Ranking antibody variants against a bacterial dehydratase

The target is a bacterial 4a-hydroxytetrahydrobiopterin dehydratase. The site spans two helices and nearby loops, including the acidic C-terminal tail. The binder is an antibody Fv, numbered sequentially along each chain rather than by an antibody scheme.

Target: MSTDTWEHSPAGLYKRFEFKDFDEAWAFMTKVAAVANRHNHHPRWENEWNVVYIWLITHESADTITSKDIELANAIDTIDV

Starting design: VH: QVQLQESGPGLVKPSETLSLTCTVSGFSISYGLWHWVRQAPGKGLEWLGVINSNGITNYNTPFTSRLTISVDTSKNQFSLKLSSVTAADTAVYYCARRESFGFSHWGQGTLVTVSS VL: EIVLTQSPDFQSVTPKEKVTITCRASQSVVFFLHWYQQKPDQSPKLLIKHASTLHSGIPSRFSGSGSGTDFTLTINSLEAEDAATYYCQQDYSYPFTFGQGTKLEIK

In silico complex, binder last:
């Protein structure tokens, strides 16, 4: 499975991304938003300066991890800023 | 100071597989994403695909059936294989890396000619 | 896929003149548009990133502007060494794409 760098938990797939500065974090978030829209699947996420926290879970499946979460995680892992 | 260098055969026969390796020095391949770009003689630049250190890839649409990009973190290298080549695949092949937006680092490029 | 169309394809220019090259995207790339210079038998060289930010070590006579679908690279006082082919490139979404190139020659 290609989500090896994501933590699996009851809160979903989780990953912390750290960047050089806010400009890089914002560029990353802008690209994540575009990818999420194309997948019609959206994260819960937080940003604090150069750090982005992403949680992926499928609410319509009783808050479980589904293939939608895995596919979005994989797409996010190929974003290059 | 990150350096990238392409290596591999400069001549490949039609229908065979083009195989290239990019050796990265001055930076660990485990960080970031690694790209291949090519340029046919007298033509523009064409993005081929990308790989991260975990082997996750994204390929340009025309190449999805013929292109394989792989990574070897122990050698600090990533590689390209393009199967079933034709004369249209004759090009200079570049490996490239992005650092703080845009392709800031490029290899020197290696010409691969597809010819009998 | 996002198609980038540059204009002009070719331009012959006198030193010290101002040169403008445009790049039009088939759909918005926000500001994820970069410019490269390539001289014969050399690798491309990054000039401008994110539409308008000058890359480290690039002379200040180069500048970029635009957002969304319309972008411009400007060389404010052309030097002989600026004879090259220029490419725009988007990395907003995969597949990444380049413009067809603009070749500048010096008279």
């Amino acid at each position: 499975m290609s989500t090896d760098t994501w933590e699996h938990s009851p809160a979903g797939l989780y990953k912390r991304f750290e960047f050089k500065d806010f400009d890089e974090a914002w560029a990353f978030m802008t690209k994540v938003a575009a990818v999420a829209n194309r997948h019609n699947h959206h994260p819960r996420w937080e940003n604090e300066w150069n750090v982005v926290y992403i949680w992926l879970i499928t609410h319509e499946s009783a808050d479980t991890i589904t293939s939608k979460d895995i596919e979005l995680a994989n797409a996010i892992d190929t974003i290059d800023v | 100071q990150v350096q990238l260098q392409e290596s591999g055969p400069g001549l490949v026969k039609p229908s065979e597989t083009l195989s290239l390796t990019c050796t990265v020095s001055g930076f660990s391949i485990s960080y970031g994403l690694w790209h291949w770009v090519r340029q046919a003689p007298g033509k523009g630049l064409e993005w081929l695909g990308v790989i991260n250190s975990n082997g996750i890839t994204n390929y340009n649409t025309p190449f999805t059936s013929r292109l394989t990009i792989s990574v070897d973190t122990s050698k600090n290298q990533f590689s390209l294989k393009l199967s079933s080549v034709t004369a249209a695949d004759t090009a200079v092949y570049y490996c490239a890396r992005r650092e703080s937006f845009g392709f800031s680092h490029w290899g020197q490029g290696t010409l691969v000619t597809v010819s009998s | 896929e996002i198609v980038l169309t540059q204009s002009p394809d070719f331009q012959s220019v006198t030193p010290k003149e101002k040169v403008t090259i445009t790049c039009r995207a088939s759909q918005s790339v926000v500001f994820f548009l970069h410019w490269y210079q390539q001289k014969p038998d050399q690798s491309p060289k990054l000039l401008i990133k994110h539409a308008s930010t000058l890359h480290s070590g690039i002379p200040s006579r180069f500048s970029g502007s635009g957002s969304g679908t319309d972008f411009t690279l400007t060389i404010n006082s052309l030097e002989a060494e600026d004879a090259a082919t220029y490419y725009c490139q988007q990395d907003y979404s995969y597949p990444f794409t380049f413009g067809q190139g603009t070749k500048l020659e010096i008279k």

All structures and outcomes here are computed, and none has been tested at the bench. Each mutant is built on and compared with the current lead, initially the starting design.

1. Heavy-chain Ile56 rests against target Ser2, Asp77 and Thr78. Heavy-chain Arg98 forms a salt bridge with target Asp80 and hydrogen-bonds to the tail's backbone, but lies near the like charge of Lys31. What does Ile56Tyr/Arg98Val do? Prediction: The mutant ranks about level, so the current lead stays. The antibody sits differently, with Tyr56 against target Asn40 and Val98 grazing Arg38, so this says little about either mutation in the original arrangement.

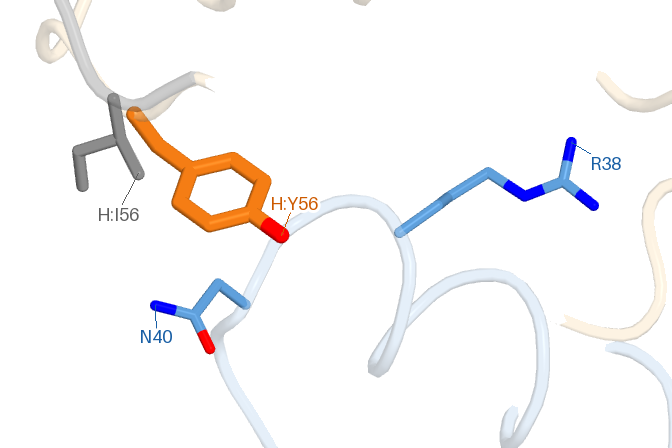
Heavy-chain Ile56Tyr near target Arg38 and Asn40, with the old binder overlaid on the new pose (old side chain gray, new orange, target blue). Throughout, dashed lines are the polar contacts of just the one model drawn; the text counts only contacts that most of the models share.

2. Heavy-chain Leu33 contacts target Thr78 and Asp80, light-chain Tyr92 meets target Ala34, and light-chain Tyr94 leans on target Thr78 and hydrogen-bonds to its backbone. How does heavy-chain Leu33Phe with light-chain Tyr92Leu/Tyr94Lys fare? Prediction: It ranks lower. No reliable placement emerges, and the loss cannot be assigned to one mutation.

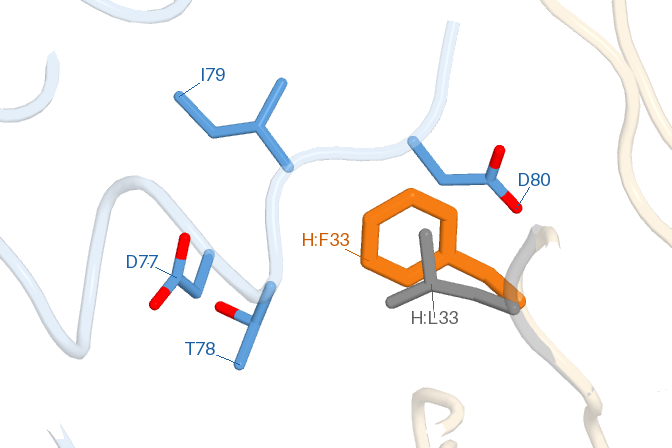
Heavy-chain Leu33Phe overlaid on the earlier pose, beside target Asp77 through Asp80.

3. Heavy-chain Asn54 only brushes target Thr5, as heavy-chain Ser100 does target Lys20 and Glu24. What follows from Asn54Ser/Ser100Glu? Prediction: The mutant underperforms in silico. Its position is uncertain, though a glutamate near target Asp21, Asp23 and Glu24 might be repelled.

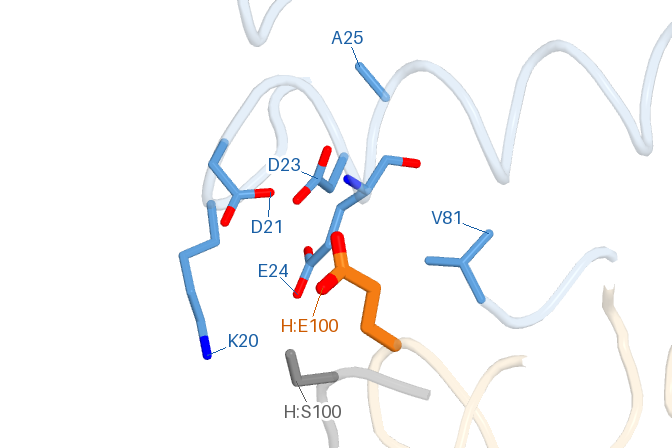
Heavy-chain Ser100Glu overlaid on the earlier pose, near target Lys20, Asp21, Asp23 and Glu24.

4. Heavy-chain Phe101 lies against target Asp23, Glu24, Ala27 and Val81, and light-chain Phe32 against target Ala27, Thr30 and Lys31. What happens when heavy-chain Phe101Tyr and light-chain Phe32Tyr add a hydroxyl to each ring? Prediction: A weaker binder is expected. The complex is not dependably modelled, but either hydroxyl could be costly to bury without a partner.

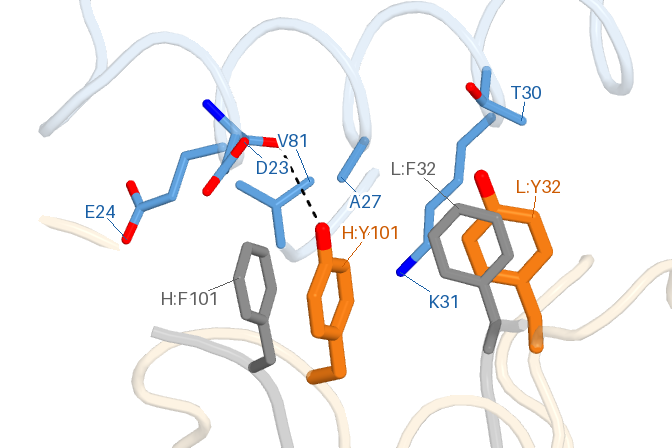
Heavy-chain Phe101Tyr and light-chain Phe32Tyr with target Asp23, Glu24, Ala27, Thr30, Lys31 and Val81.

5. How does heavy-chain Asn54Phe, at the fringe by target Thr5, combine with light-chain Phe32Asp, which replaces the ring on target Ala27, Thr30 and Lys31? Prediction: The pair ranks lower, with no clear binding geometry. Aspartate could in principle pair with target Lys31, but probably cannot replace the ring's nonpolar surface. The heavy-chain mutation may also contribute.

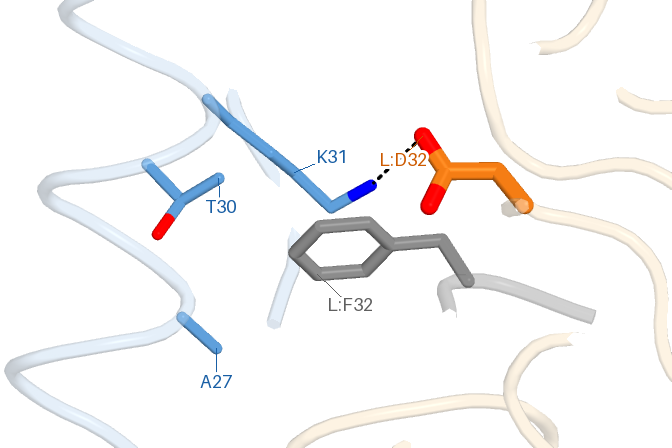
Light-chain Phe32Asp beside target Ala27, Thr30 and Lys31.

6. Light-chain Asp91 holds target Lys31 through a salt bridge and a backbone hydrogen bond. What is the effect of light-chain Phe32Asn/Asp91Trp/Tyr94Gln, which also replaces the rings beside target Lys31 and Thr78? Prediction: It underperforms the current lead in silico and cannot be placed with confidence. Removing both the charge partner and the aromatic neighbor of target Lys31 is a plausible cause.

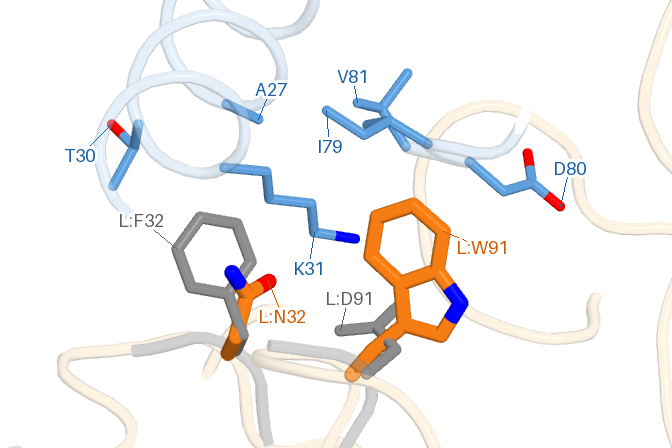
Light-chain Phe32Asn/Asp91Trp overlaid on the earlier pose, near target Ala27, Lys31 and Asp80.

7. Heavy-chain Ile56 and light-chain Tyr94 both touch target Thr78, and the isoleucine also reaches target Ser2 and Asp77. Where do heavy-chain Ile56Lys and light-chain Tyr94Arg leave the design? Prediction: It is expected to be a weaker binder, and its contacts are unresolved. Despite the nearby acids, flexible positive side chains may be poor substitutes for the existing packing.

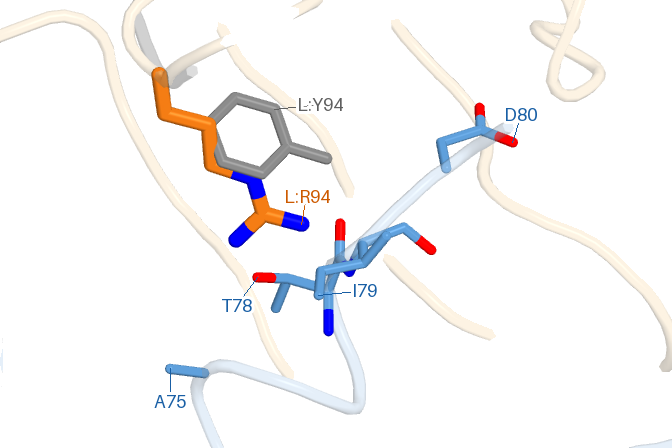
Light-chain Tyr94Arg overlaid on the earlier pose, near target Ala75, Thr78, Ile79 and Asp80.

8. What comes of heavy-chain Ile56Tyr/Ser100Trp with light-chain Tyr94Thr, changing those same neighbors of target Thr78 and the serine that skims target Lys20 and Glu24? Prediction: This mutant ranks lower and lacks a trustworthy pose. The larger heavy-chain rings may be hard to accommodate, though their effect cannot be separated from the threonine's.

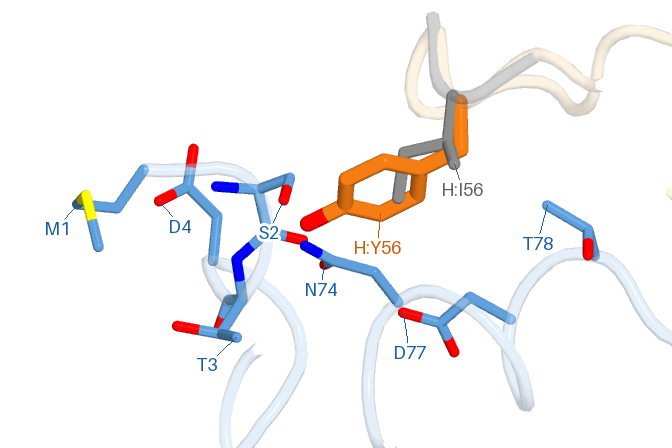
Heavy-chain Ile56Tyr overlaid on the earlier pose, near target Ser2, Asn74, Asp77 and Thr78.

9. Light-chain Ser93 scarcely reaches target Arg38, while its neighbor Tyr94 lies on target Thr78 and bonds to its backbone. What does Ser93Gln/Tyr94Asn do? Prediction: It ranks far higher and becomes the current lead. Gln93 contacts target Ala34 and Arg38 and hydrogen-bonds to the arginine, while Asn94 keeps the backbone bond to target Thr78. Heavy-chain His35, Asn54 and Asn58 gain packing against target Asp80, Thr5 and Thr78, respectively. Heavy-chain Arg98 is no longer close to target Lys31, and heavy-chain Phe101 loses target Ala27. Glutamine's reach and asparagine's compactness may together let the antibody seat better.

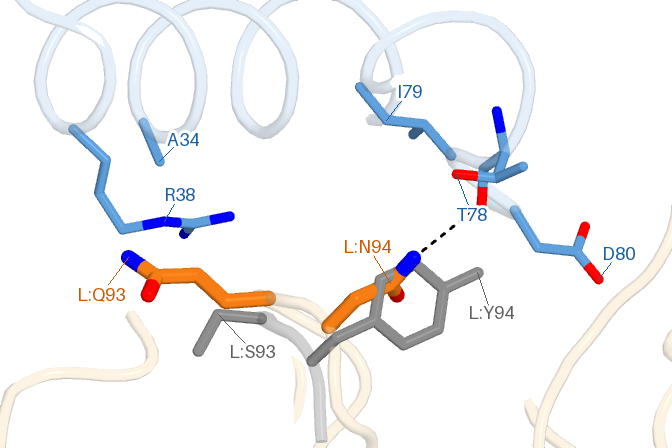
Light-chain Ser93Gln/Tyr94Asn with target Ala34, Arg38 and Thr78.

10. Heavy-chain Val50 makes glancing contact with target Thr78, and light-chain Tyr92 sits on target Ala34. How do heavy-chain Val50Tyr and light-chain Tyr92Ile compare? Prediction: The mutant ranks far lower, without a credible placement. Tyrosine may crowd target Thr78, or the beta-branched isoleucine may suit its loop poorly.

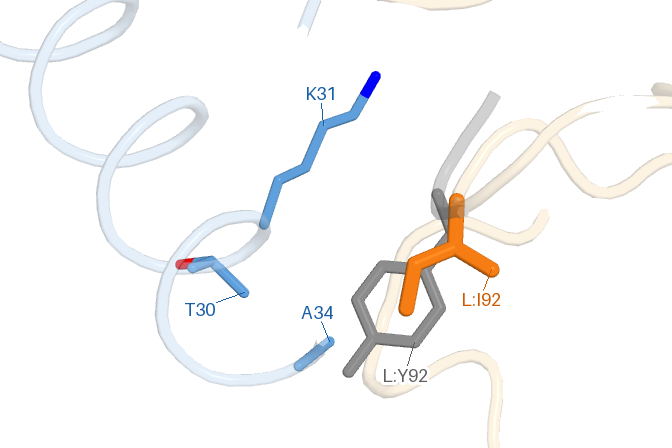
Light-chain Tyr92Ile beside target Thr30, Lys31 and Ala34.

11. Heavy-chain Leu33 now touches target Thr78, Ile79 and Asp80, and light-chain Phe32 still covers target Ala27, Thr30 and Lys31. What about heavy-chain Leu33Lys with light-chain Phe32Trp? Prediction: A much weaker binder is expected. The new contacts are uncertain, but lysine may bury a charge where leucine fitted, and tryptophan may be too bulky against the helix.

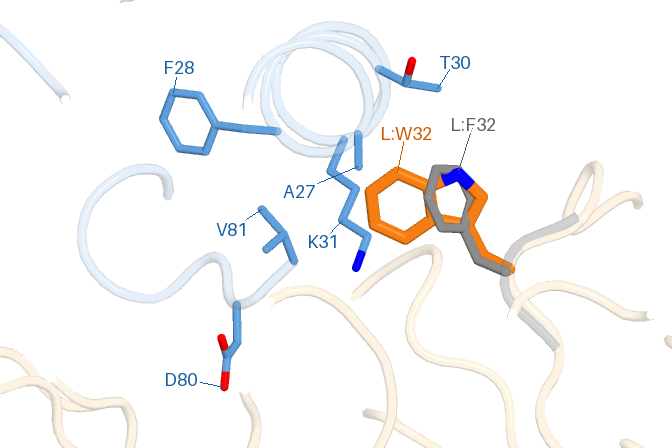
Light-chain Phe32Trp overlaid on the earlier pose, near target Ala27, Phe28, Thr30 and Lys31.

12. Heavy-chain Asn52 hydrogen-bonds to the backbone of target Asp77. Heavy-chain Arg98 now forms salt bridges with target Glu24 and Asp80 and lies along Asp80 and Val81. How does Asn52Thr/Arg98His fare? Prediction: It underperforms by a wide margin in silico, with no well-defined pose. Threonine may not reach the backbone, and histidine's rigid ring may fit the tail poorly.

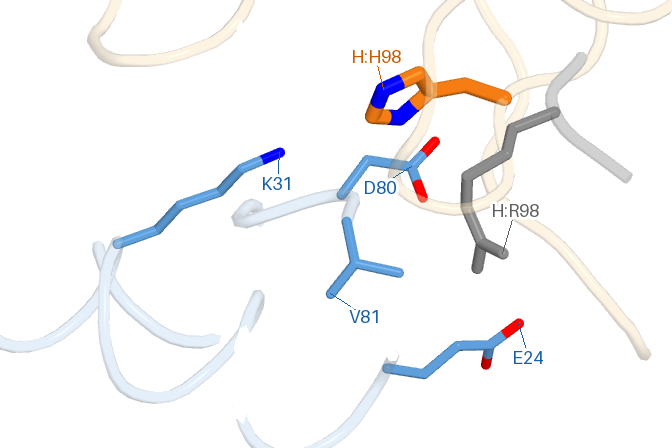
Heavy-chain Arg98His overlaid on the earlier pose, near target Glu24, Lys31, Asp80 and Val81.

13. What happens when heavy-chain Arg98Val replaces that same partner of target Glu24 and Asp80, alongside light-chain Phe96Tyr at a ring just grazing target Asp80? Prediction: The mutant ranks higher and takes over as the current lead. Val98 keeps the contact with target Asp80 and Val81, while Tyr96 remains marginal. Heavy-chain Ile56 gains target Asn74 and heavy-chain Phe101 regains target Ala27, though heavy-chain His35 loses its packing against target Asp80. The salt bridges appear dispensable, perhaps because a compact side chain fits the tail without burying a charge. Neither mutation is tested alone.

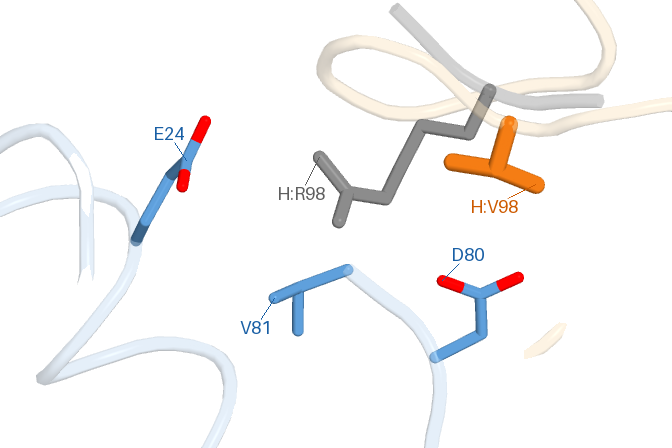
Heavy-chain Arg98Val with target Glu24, Asp80 and Val81.

14. Heavy-chain Tyr31 and Ser104 have no consistent contact with the target, while light-chain Tyr92 meets target Ala34. What results from heavy-chain Tyr31Asn/Ser104Ala with light-chain Tyr92Leu? Prediction: It outperforms the current lead in silico and replaces it. Leu92 touches target Lys31 as well as Ala34, possibly fitting the helix better. Asn31 and Ala104 still make no lasting contact, so the interface does not explain any part they play. Tyr92Leu also appears in the lower-ranked mutant 2, suggesting that the surrounding sequence matters.

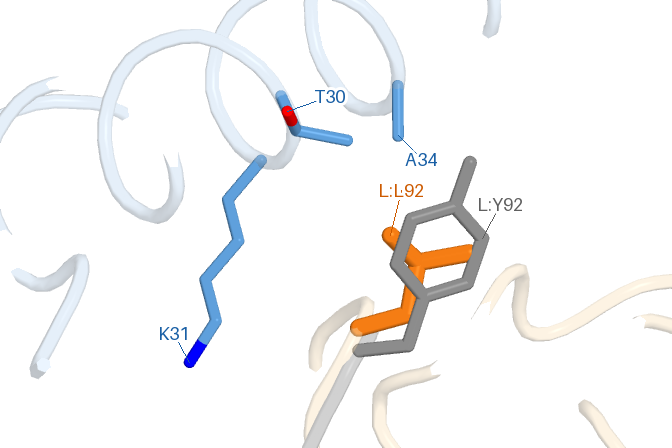
Light-chain Tyr92Leu beside target Thr30, Lys31 and Ala34.

15. Heavy-chain Leu33 rests on target Thr78 and Asp80, and heavy-chain Val50 now sits against target Thr78. What does Leu33Thr/Val50Leu do? Prediction: It ranks far lower and is not kept. Thr33 touches and hydrogen-bonds to target Asp80 but leaves Thr78, which Leu50 still contacts. Light-chain Asn94 and Tyr96 gain hydrogen bonds to target Thr78 and Asp80. However, heavy-chain Val98 and Phe101 lose target Val81 and Asp23, respectively, and heavy-chain Ser100 loses a hydrogen bond to target Lys20. The added polar contacts apparently do not make up for a loosened CDR-H3.

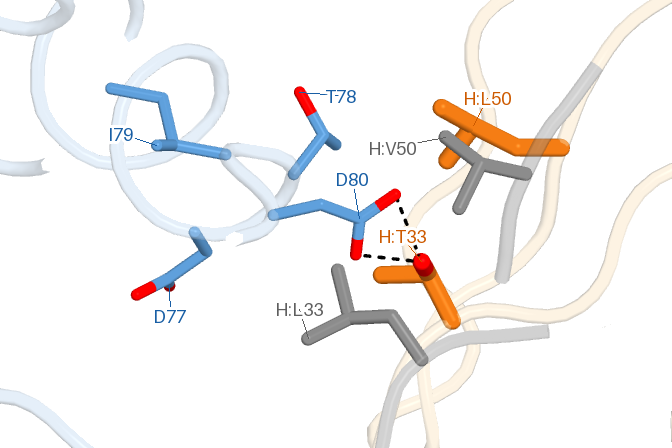
Heavy-chain Leu33Thr/Val50Leu beside target Asp77 through Asp80.

The best design overall is mutant 14, which ranks far above the start and has a confidently predicted interface. It carries heavy-chain Tyr31Asn/Arg98Val/Ser104Ala and light-chain Tyr92Leu/Ser93Gln/Tyr94Asn/Phe96Tyr.

Final design: VH: QVQLQESGPGLVKPSETLSLTCTVSGFSISNGLWHWVRQAPGKGLEWLGVINSNGITNYNTPFTSRLTISVDTSKNQFSLKLSSVTAADTAVYYCARVESFGFAHWGQGTLVTVSS VL: EIVLTQSPDFQSVTPKEKVTITCRASQSVVFFLHWYQQKPDQSPKLLIKHASTLHSGIPSRFSGSGSGTDFTLTINSLEAEDAATYYCQQDLQNPYTFGQGTKLEIK

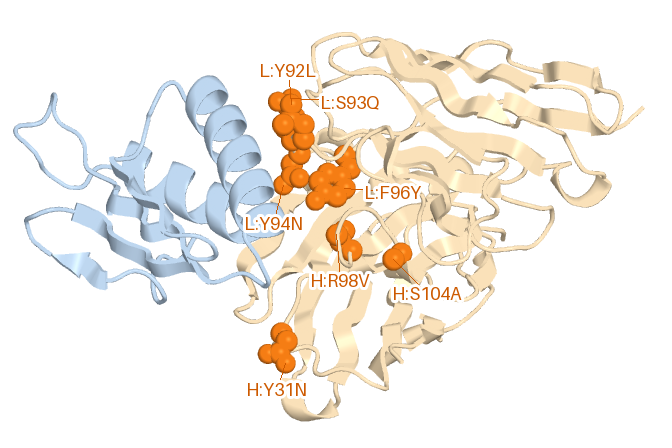
The whole final complex, with the target pale blue, the binder pale orange and side chains that differ from the start as orange spheres.

Around target Asp77 through Val81, the predictions favor modestly sized aliphatic side chains: heavy-chain Leu33, Val50, Ile56 and Val98. Heavy-chain His35 and Asn52 add hydrogen bonds to target Asp80 and the Asp77 backbone. Along the helix spanning target Asp23 to Arg38, they favor phenylalanine at heavy-chain 101 and light-chain 32, an acid at light-chain 91 for target Lys31, and leucine at light-chain 92. They also favor glutamine at light-chain 93, long enough to reach target Arg38, paired with asparagine at 94.

The predictions disfavor combinations that add positive charge around the acidic tail, enlarge the aliphatic residues there, alter the two phenylalanines, or trade packing for extra hydrogen bonds. Every mutant carries several mutations, so these preferences are firmer for the combinations than for any single position.